# Editing a nanobody against an NFACT RNA-binding domain-containing protein

The target is an NFACT RNA-binding domain-containing protein from a viral metagenome.

Target sequence, possibly a single domain: MKTTSVYIECIKTTIEYHIGGNAAENFDLIDNAEPNDIWFHVDGLPSAHIVASIPESMRLDKKQWLKIAKQGSVLCKQHSKYASQKNLPIVFTEIKNVEKTDVIGRVNITNQRTVYI

Starting nanobody, numbered sequentially along the chain: QVQLVESGGGLVQAGGSLRLSCAASGRTSGVSNMGWFRRAPGKEREFVATILRNGDGTFYTDSVKGRFTISRDHAKNTVSLQMNSLRPEDTAVYYCAATLGLYSSTPDDLYGYWGQGTRVTVSA

Backbone model:
Amino acid sequence: MKTTSVYIECIKTTIEYHIGGNAAENFDLIDNAEPNDIWFHVDGLPSAHIVASIPESMRLDKKQWLKIAKQGSVLCKQHSKYASQKNLPIVFTEIKNVEKTDVIGRVNITNQRTVYI
Amino acid sequence: QVQLVESGGGLVQAGGSLRLSCAASGRTSGVSNMGWFRRAPGKEREFVATILRNGDGTFYTDSVKGRFTISRDHAKNTVSLQMNSLRPEDTAVYYCAATLGLYSSTPDDLYGYWGQGTRVTVSA
């Protein structure tokens, strides 16, 4: 399991992004996350799961939250086999909207947003 | 539930072409991405191609790039795989697959719906 820290200027803080390396780690990411952390995946293609850890004390407006999500989407693409693809769809949602299935590393999600990068 | 039915398999000589088709039926309104996988004799099933729901991308395994083209007809809920310049190593059972709100780093686990398969044999 890898962790990447990114300083985000508009909120003046460093956000940790956790990247799962396999199916078991992808579930561990969810188990170790808080409900308001942000989960990322390439839409419809196999990819690592990524979780952005949102500090509990942090007050974020929508624009700031979306900056964190956009950075996480870029990381998700970069850590995928599709880093050179144009208009790659990345989905993200809060961890509370991520539900494990009985197949390890596989999830359902709701309330997701999609960005194309 | 979603049912996927493949057609178009058969026997073809090396260098030839085939077009596979996959029709989706049932509760298809939530079907997202569709793709093709194949299983050669004695091998595990491998990814061949996928097409994104919104038409923004197609993705292929390296061994078929430039030879295979995936396309999608939303009006008929079908996906097709045009296979040109076929080689004996393309011999396999080809499976249509579809995603429906599932996410995984494992290709076989990402697709929740699978067809029965159609056999393609490429003779030398």
């Amino acid at each position: 399991m890898k962790t990447t820290s990114v300083y985000i200027e508009c909120i003046k803080t460093t956000i940790e992004y956790h990247i799962g390396g396999n199916a078991a780690e992808n579930f561990d990411l969810i188990d170790n996350a808080e409900p308001n952390d942000i989960w990322f995946h390439v839409d419809g293609l196999p990819s690592a799961h990524i979780v952005a850890s949102i500090p509990e004390s942090m007050r974020l407006d929508k624009k700031q939250w979306l900056k964190i999500a956009k950075q996480g989407s870029v990381l998700c693409k970069q850590h995928s086999k599709y880093a050179s693809q144009k208009n790659l769809p990345i989905v993200f949602t809060e961890i509370k909207n991520v539900e494990k299935t009985d197949v390890i590393g596989r999830v359902n999600i709701t309330n997701q947003r999609t960005v194309y990068i | 539930q979603v049912q996927l039915v493949e057609s178009g398999g058969g026997l073809v000589q090396a260098g030839g072409s085939l077009r596979l088709s996959c029709a989706a039926s049932g509760r298809t309104s939530g079907v997202s991405n569709m793709g093709w996988f194949r299983r050669a004799p004695g091998k595990e099933r491998e990814f061949v191609a996928t097409i994104l729901r919104n038409g923004d991308g197609t993705f292929y395994t390296d061994s078929v790039k430039g030879r295979f083209t995936i396309s999608r007809d939303h009006a008929k809920n079908t996906v097709s795989l045009q296979m040109n310049s076929l080689r004996p190593e393309d011999t396999a059972v080809y499976y249509c697959a579809a995603t429906l709100g599932l996410y995984s780093s494992t290709p076989d686990d990402l697709y929740g719906y699978w067809g029965q398969g159609t056999r393609v044999t490429v003779s030398a």

All structures and binding effects here are computed predictions, with no experimental measurement behind them.

## 1. D56→S/S105→A/D109→E

In the binder's CDR2, D56 has no steady target contact. In CDR3, S105 hydrogen-bonds to target N26 and D109 rests against target V103. If D56→S/S105→A/D109→E is engineered into this binder, the target is predicted to find it a looser partner.

S56 only brushes target Y116, A105 grazes N26 and nearby residues, and E109 still meets V103. Losing the serine hydroxyl's bond is a plausible cost, though the edits are not separated. The starting design stays.

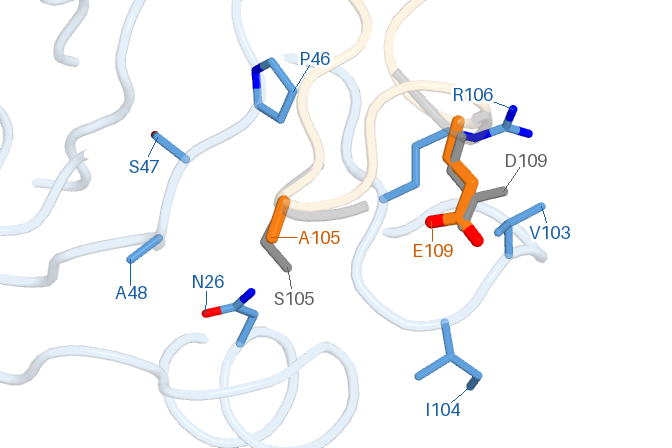
S105→A and D109→E near target N26, P46, V103 and R106, with old side chains gray, new ones orange and target residues blue. Throughout, dashed lines are the polar contacts of just the one model drawn; the description keeps to bonds found in a majority of the models.

## 2. F59→N

Binder F59, in CDR2, lies against target L45, Y82, Q85 and L88. Status of F59→N: predicted affinity diminished versus the starting design.

N59 keeps L45 and hydrogen-bonds to Q85, and binder N33 gains a bond to target D43. These polar gains apparently do not repay the lost packing against Y82 and L88. The edit is dropped.

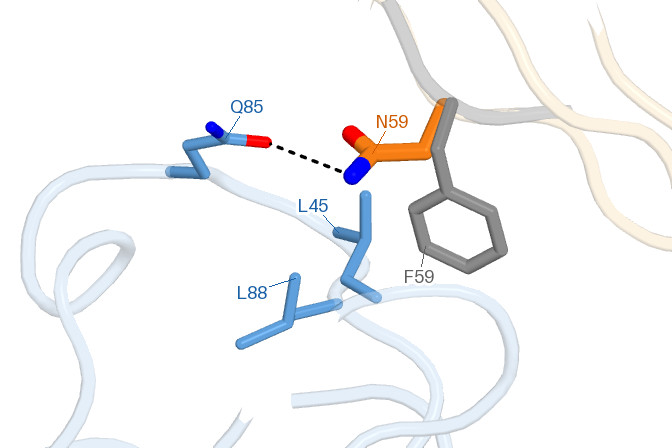
F59→N beside target L45, Q85 and L88, with the old binder laid onto the new pose.

## 3. Y103→D

Binder Y103, in CDR3, nestles among target W39, H41, D43, V91 and I109, hydrogen-bonds to D43, and pairs backbone to backbone with V107. Predicted affinity for the Y103→D variant goes down sharply.

No reliable bound arrangement emerges. Aspartate is probably too short to fill this largely nonpolar site, and would bring negative charge close to D43. Tyrosine stays.

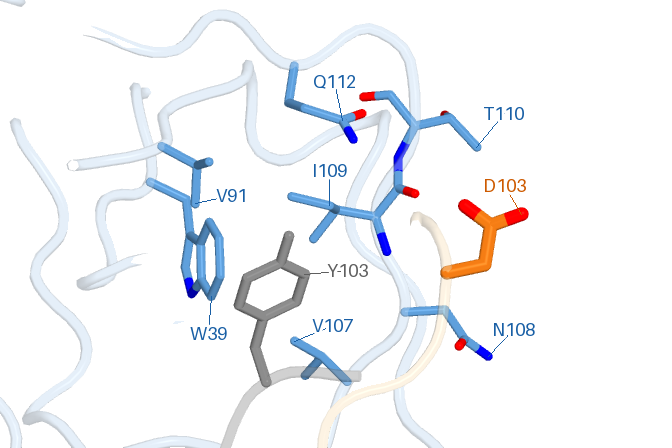
Y103→D laid onto the earlier design's pose, near target W39, V91, V107 and I109.

## 4. L102→W

Binder L102, in CDR3, leans on target R106. If L102→W is built in, the target is expected to find the binder an essentially unchanged partner.

W102 still meets R106 and adds a hydrogen bond to target N108, while binder L110 loses target G44. The gain and loss may cancel, or the larger ring may simply add little. Leucine is retained.

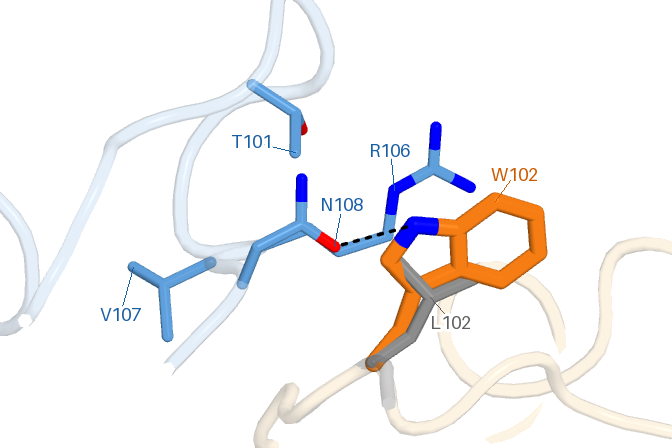
L102→W beside target T101, R106, V107 and N108.

## 5. D109→I

Binder D109 sits against target V103. Status of D109→I: modelled affinity diminished versus the best design so far, still the starting sequence.

I109 touches both V103 and target R106, and its backbone hydrogen-bonds to R106, so the contacts do not explain the decline. One possibility is that a negative charge near this arginine is worth more than extra nonpolar surface. The edit is dropped.

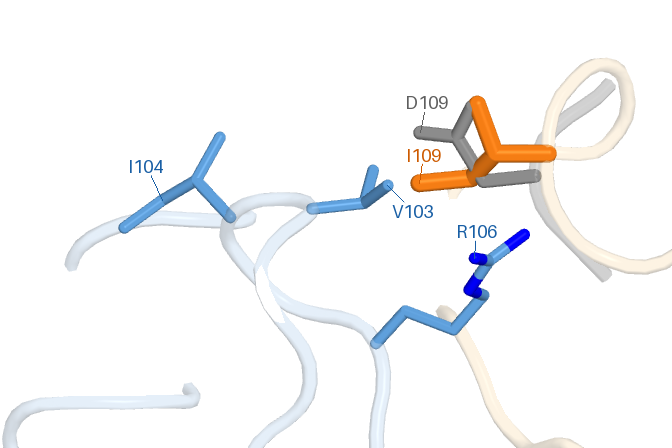
D109→I beside target V103, I104 and R106.

## 6. L52→V

Binder L52, in CDR2, contacts target P89. Predicted affinity for the L52→V variant goes up.

V52 reaches target L45 as well as P89. Binder N54 now meets target Y116, and binder D56 settles against target N87 with a backbone-to-backbone hydrogen bond. Meanwhile, binder F59 loses target Q85 and L88, and binder L110 loses target G44. The shorter side chain seems to let CDR2 seat more closely. L52→V is carried forward.

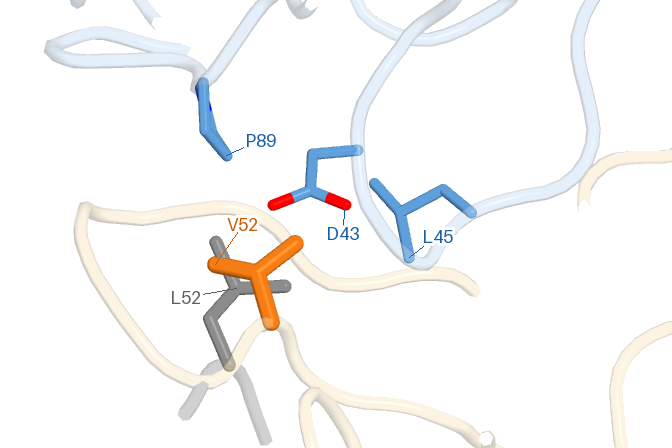
L52→V beside target D43, L45 and P89.

## 7. N54→S

In the V52 design, CDR2 residue N54 rests on target Y116. If N54→S is introduced, the target is predicted to hold the binder more loosely.

S54 makes no lasting contact. Binder N33 loses its bond to target G44, D56 its backbone pairing with target N87, and V52 its contact with target L45. Binder F47 and F59 gain packing, apparently too little to compensate. Asparagine's reach to Y116 may help position the whole loop, and N54 stays.

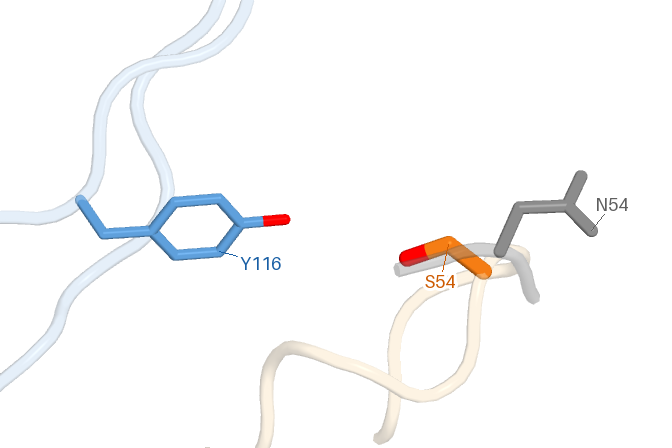
N54→S near target Y116, with the old binder laid onto the new pose.

## 8. G55→T

Binder G55, in CDR2, only skims target N87 and Y116. Status of G55→T: computed affinity diminished versus the best design so far.

T55 lies against Y116, but binder N54 gives up that contact. Again binder N33 loses its bond to target G44 and V52 leaves target L45, while binder F47 and F59 gain contacts. The loop may need glycine's small size or backbone freedom to sit well. The edit is dropped.

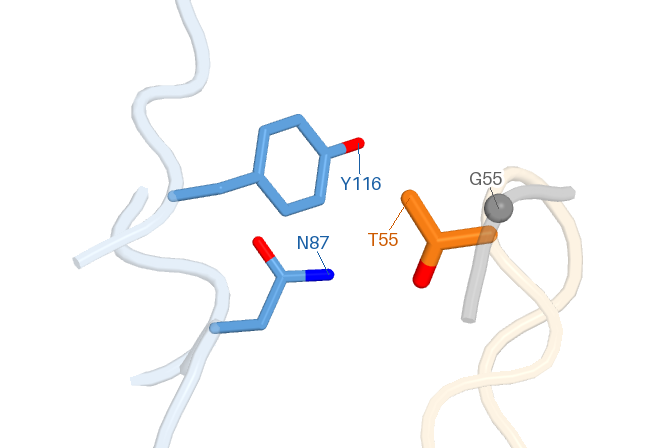
G55→T near target N87 and Y116, with the old binder laid onto the new pose.

## 9. N33→S/F59→G/D109→E

Binder N33, in CDR1, touches target G44 and hydrogen-bonds to its backbone. In the current pose, binder F59 lies against target P46, K81 and Y82, while binder D109 meets target V103 and bonds through its backbone to R106. Predicted affinity for the N33→S/F59→G/D109→E variant goes up.

S33 and E109 preserve their predecessors' contacts, G59 only grazes Y82, and binder D56 gains another hydrogen bond to target N87. Removing the phenyl ring may let CDR2 settle toward N87, but no single edit can be credited. All three are carried forward with V52.

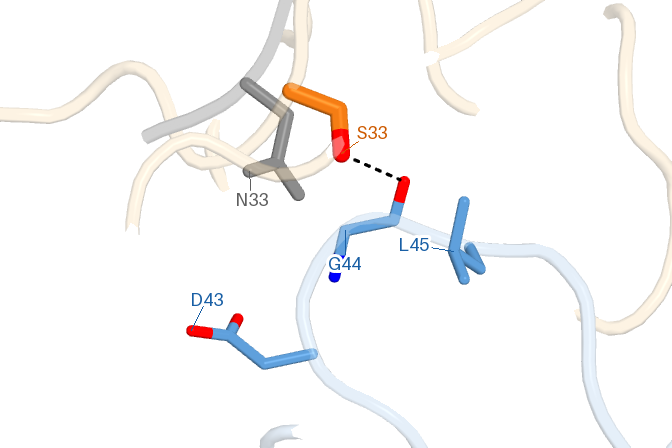
N33→S beside target D43, G44 and L45.

## 10. G57→I

Binder G57, in CDR2, makes only glancing contact with target L45, Q85 and L88. With G57→I engineered in, the target is expected to find this binder a looser partner.

I57 presses against Q85 and L88, but binder V52 loses target P89 and binder D56 loses its hydrogen bonds to target N87. The added bulk probably wedges the loop away from more useful interactions. Glycine stays.

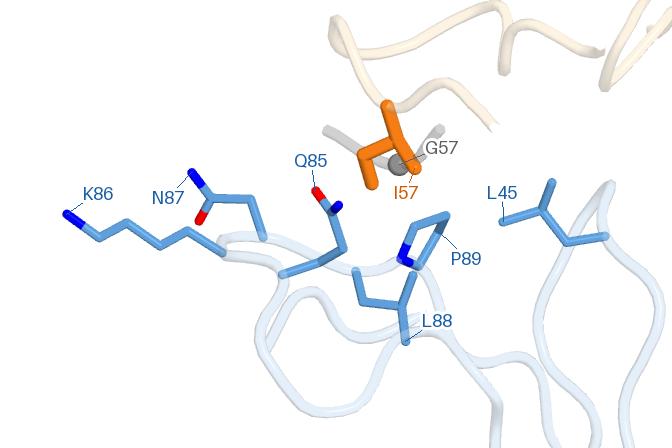
G57→I among target L45, Q85, N87, L88 and P89.

## 11. G57→W/T58→Q/S104→Q

In CDR2, G57 skims target L45, Q85 and L88, and the backbone of T58 bonds to Q85. In CDR3, S104 touches target R106 and uses its backbone to bond with target H41 and the backbone of S47. Status of G57→W/T58→Q/S104→Q: predicted affinity greatly diminished versus the best design so far.

The variant cannot be placed on the target with confidence. Every edit enlarges a side chain near the target, so crowding is plausible, though the responsible position is unresolved. None is kept.

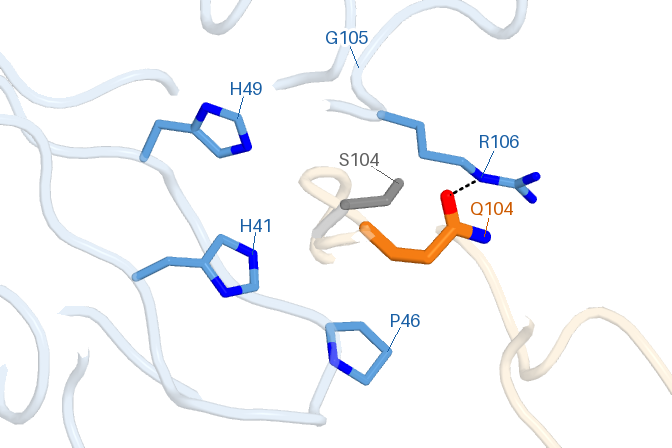
S104→Q near target H41, P46, H49 and R106.

## 12. L102→V

Binder L102 now contacts target R106 and N108. Predicted affinity for the L102→V variant stays about the same.

V102 keeps only R106, and binder E109 loses its backbone bond to that arginine. Together with the tryptophan result, this suggests that nonpolar side chains of quite different sizes can cover R106 adequately. L102 remains.

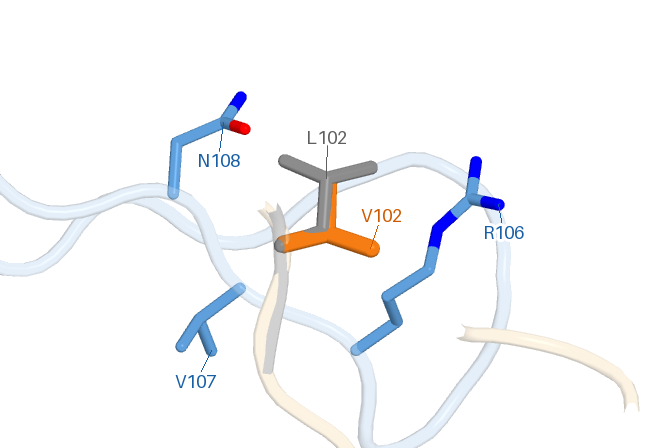
L102→V beside target R106, V107 and N108.

## 13. Y103→R

Binder Y103 still occupies the site lined by target W39, H41, V91 and I109, bonding to D43 and V107. If Y103→R is engineered into this binder, the target is predicted to find it a far looser partner.

There is no dependable pose from which to read contacts. Arginine could in principle pair with D43, but its flexible, charged side chain is probably a poor substitute for an aromatic ring here. The edit is dropped.

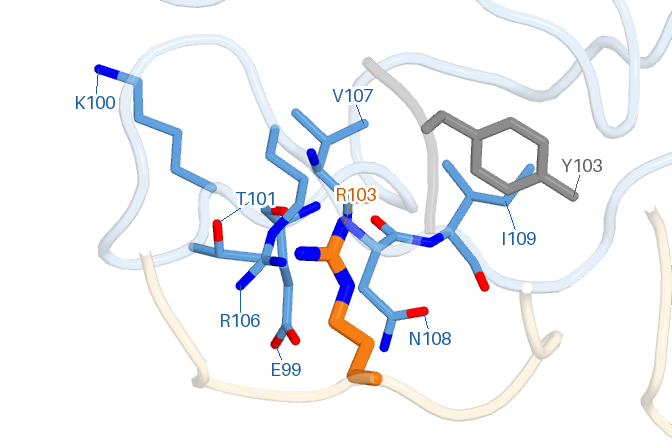
Y103→R laid onto the earlier design's pose, near target E99, R106, V107 and I109.

## 14. Y103→Q

The same binder tyrosine, with its ring packing and its bond to target D43, is exchanged for a neutral amide. Status of Y103→Q: modelled affinity greatly diminished versus the best design so far.

The bound arrangement is again uncertain. Since acidic, basic and neutral replacements all fare badly, loss of the ring's shape and packing is a likelier common cause than charge. Y103 stays.

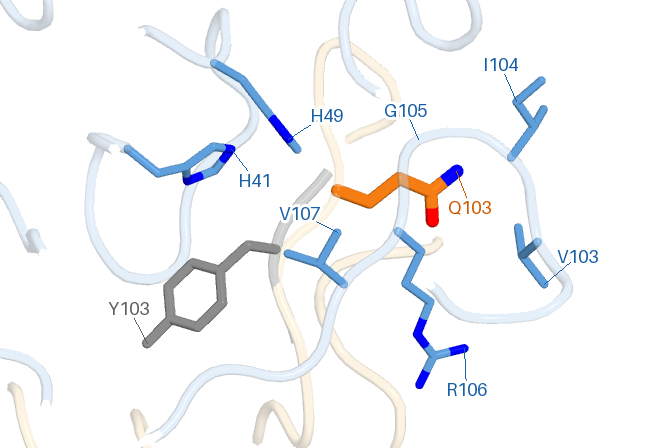
Y103→Q near target H41, H49, R106 and V107.

## 15. T99→N

Binder T99, in CDR3, only brushes target G44. Predicted affinity for the T99→N variant goes up.

N99 touches G44 just as lightly, and binder L102 loses target N108, so the contacts do not account for the gain. An effect on CDR3's preferred shape is possible but unproven. The edit is kept.

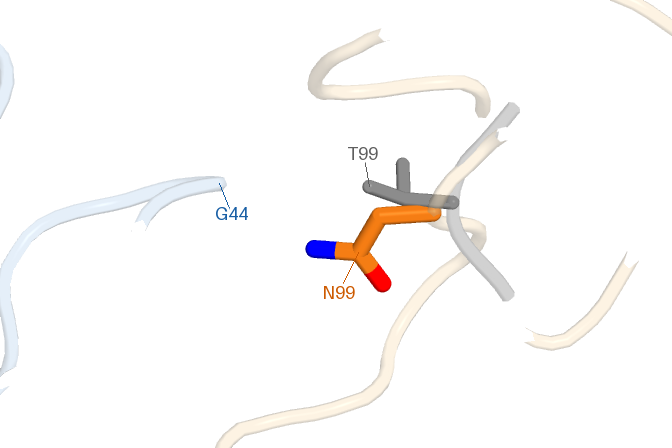
T99→N beside target G44.

## The best design and what the target wants

The overall best is design 15, carrying N33→S/L52→V/F59→G/T99→N/D109→E. It is predicted to bind far better than the starting nanobody, with a confidently modelled interface.

Final sequence: QVQLVESGGGLVQAGGSLRLSCAASGRTSGVSSMGWFRRAPGKEREFVATIVRNGDGTGYTDSVKGRFTISRDHAKNTVSLQMNSLRPEDTAVYYCAANLGLYSSTPDELYGYWGQGTRVTVSA

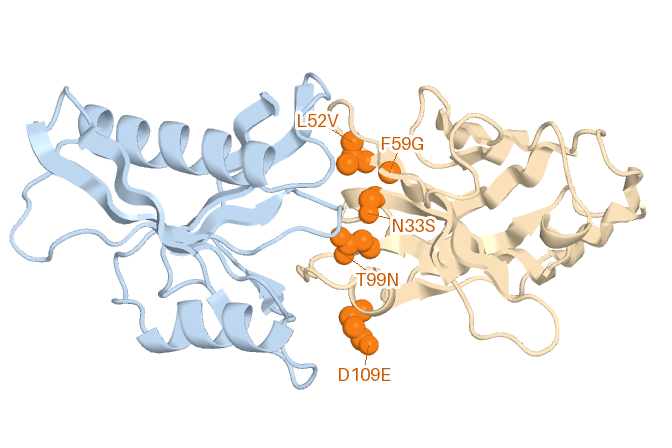
The whole final complex, with the target pale blue, the binder pale orange and side chains that differ from the start as orange spheres.

Above all, the predictions favor tyrosine at binder position 103, with its ring among target W39, H41, V91 and I109 and hydrogen bonds to D43 and V107. Beside it they favor keeping small polar residues: S104 bonds to target H41 and S47, and S105 to target N26, although neither is edited alone. Binder P107 and L110 supply nonpolar contact around target L45 and P46. Position 102 accepts leucine, valine or tryptophan against target R106, while 109 appears to prefer an acidic side chain to isoleucine.

In CDR2, the predictions favor a compact, closely seated loop: V52 on target L45 and P89, N54 on Y116, D56 bonded to N87, the T58 backbone bonded to Q85, and glycines at 55 and 57. Binder S33, which bonds to target G44, is supported only jointly with G59 and E109. Asparagine at 59 fares worse in the starting design, so a smaller residue there is no general rule. Binder N99 is favored for reasons the contacts leave open.

The predictions disfavor charged or amide replacements for Y103, shortening N54 to serine, and adding bulk at 55 or 57, where a new local contact comes at the expense of the loop's existing ones.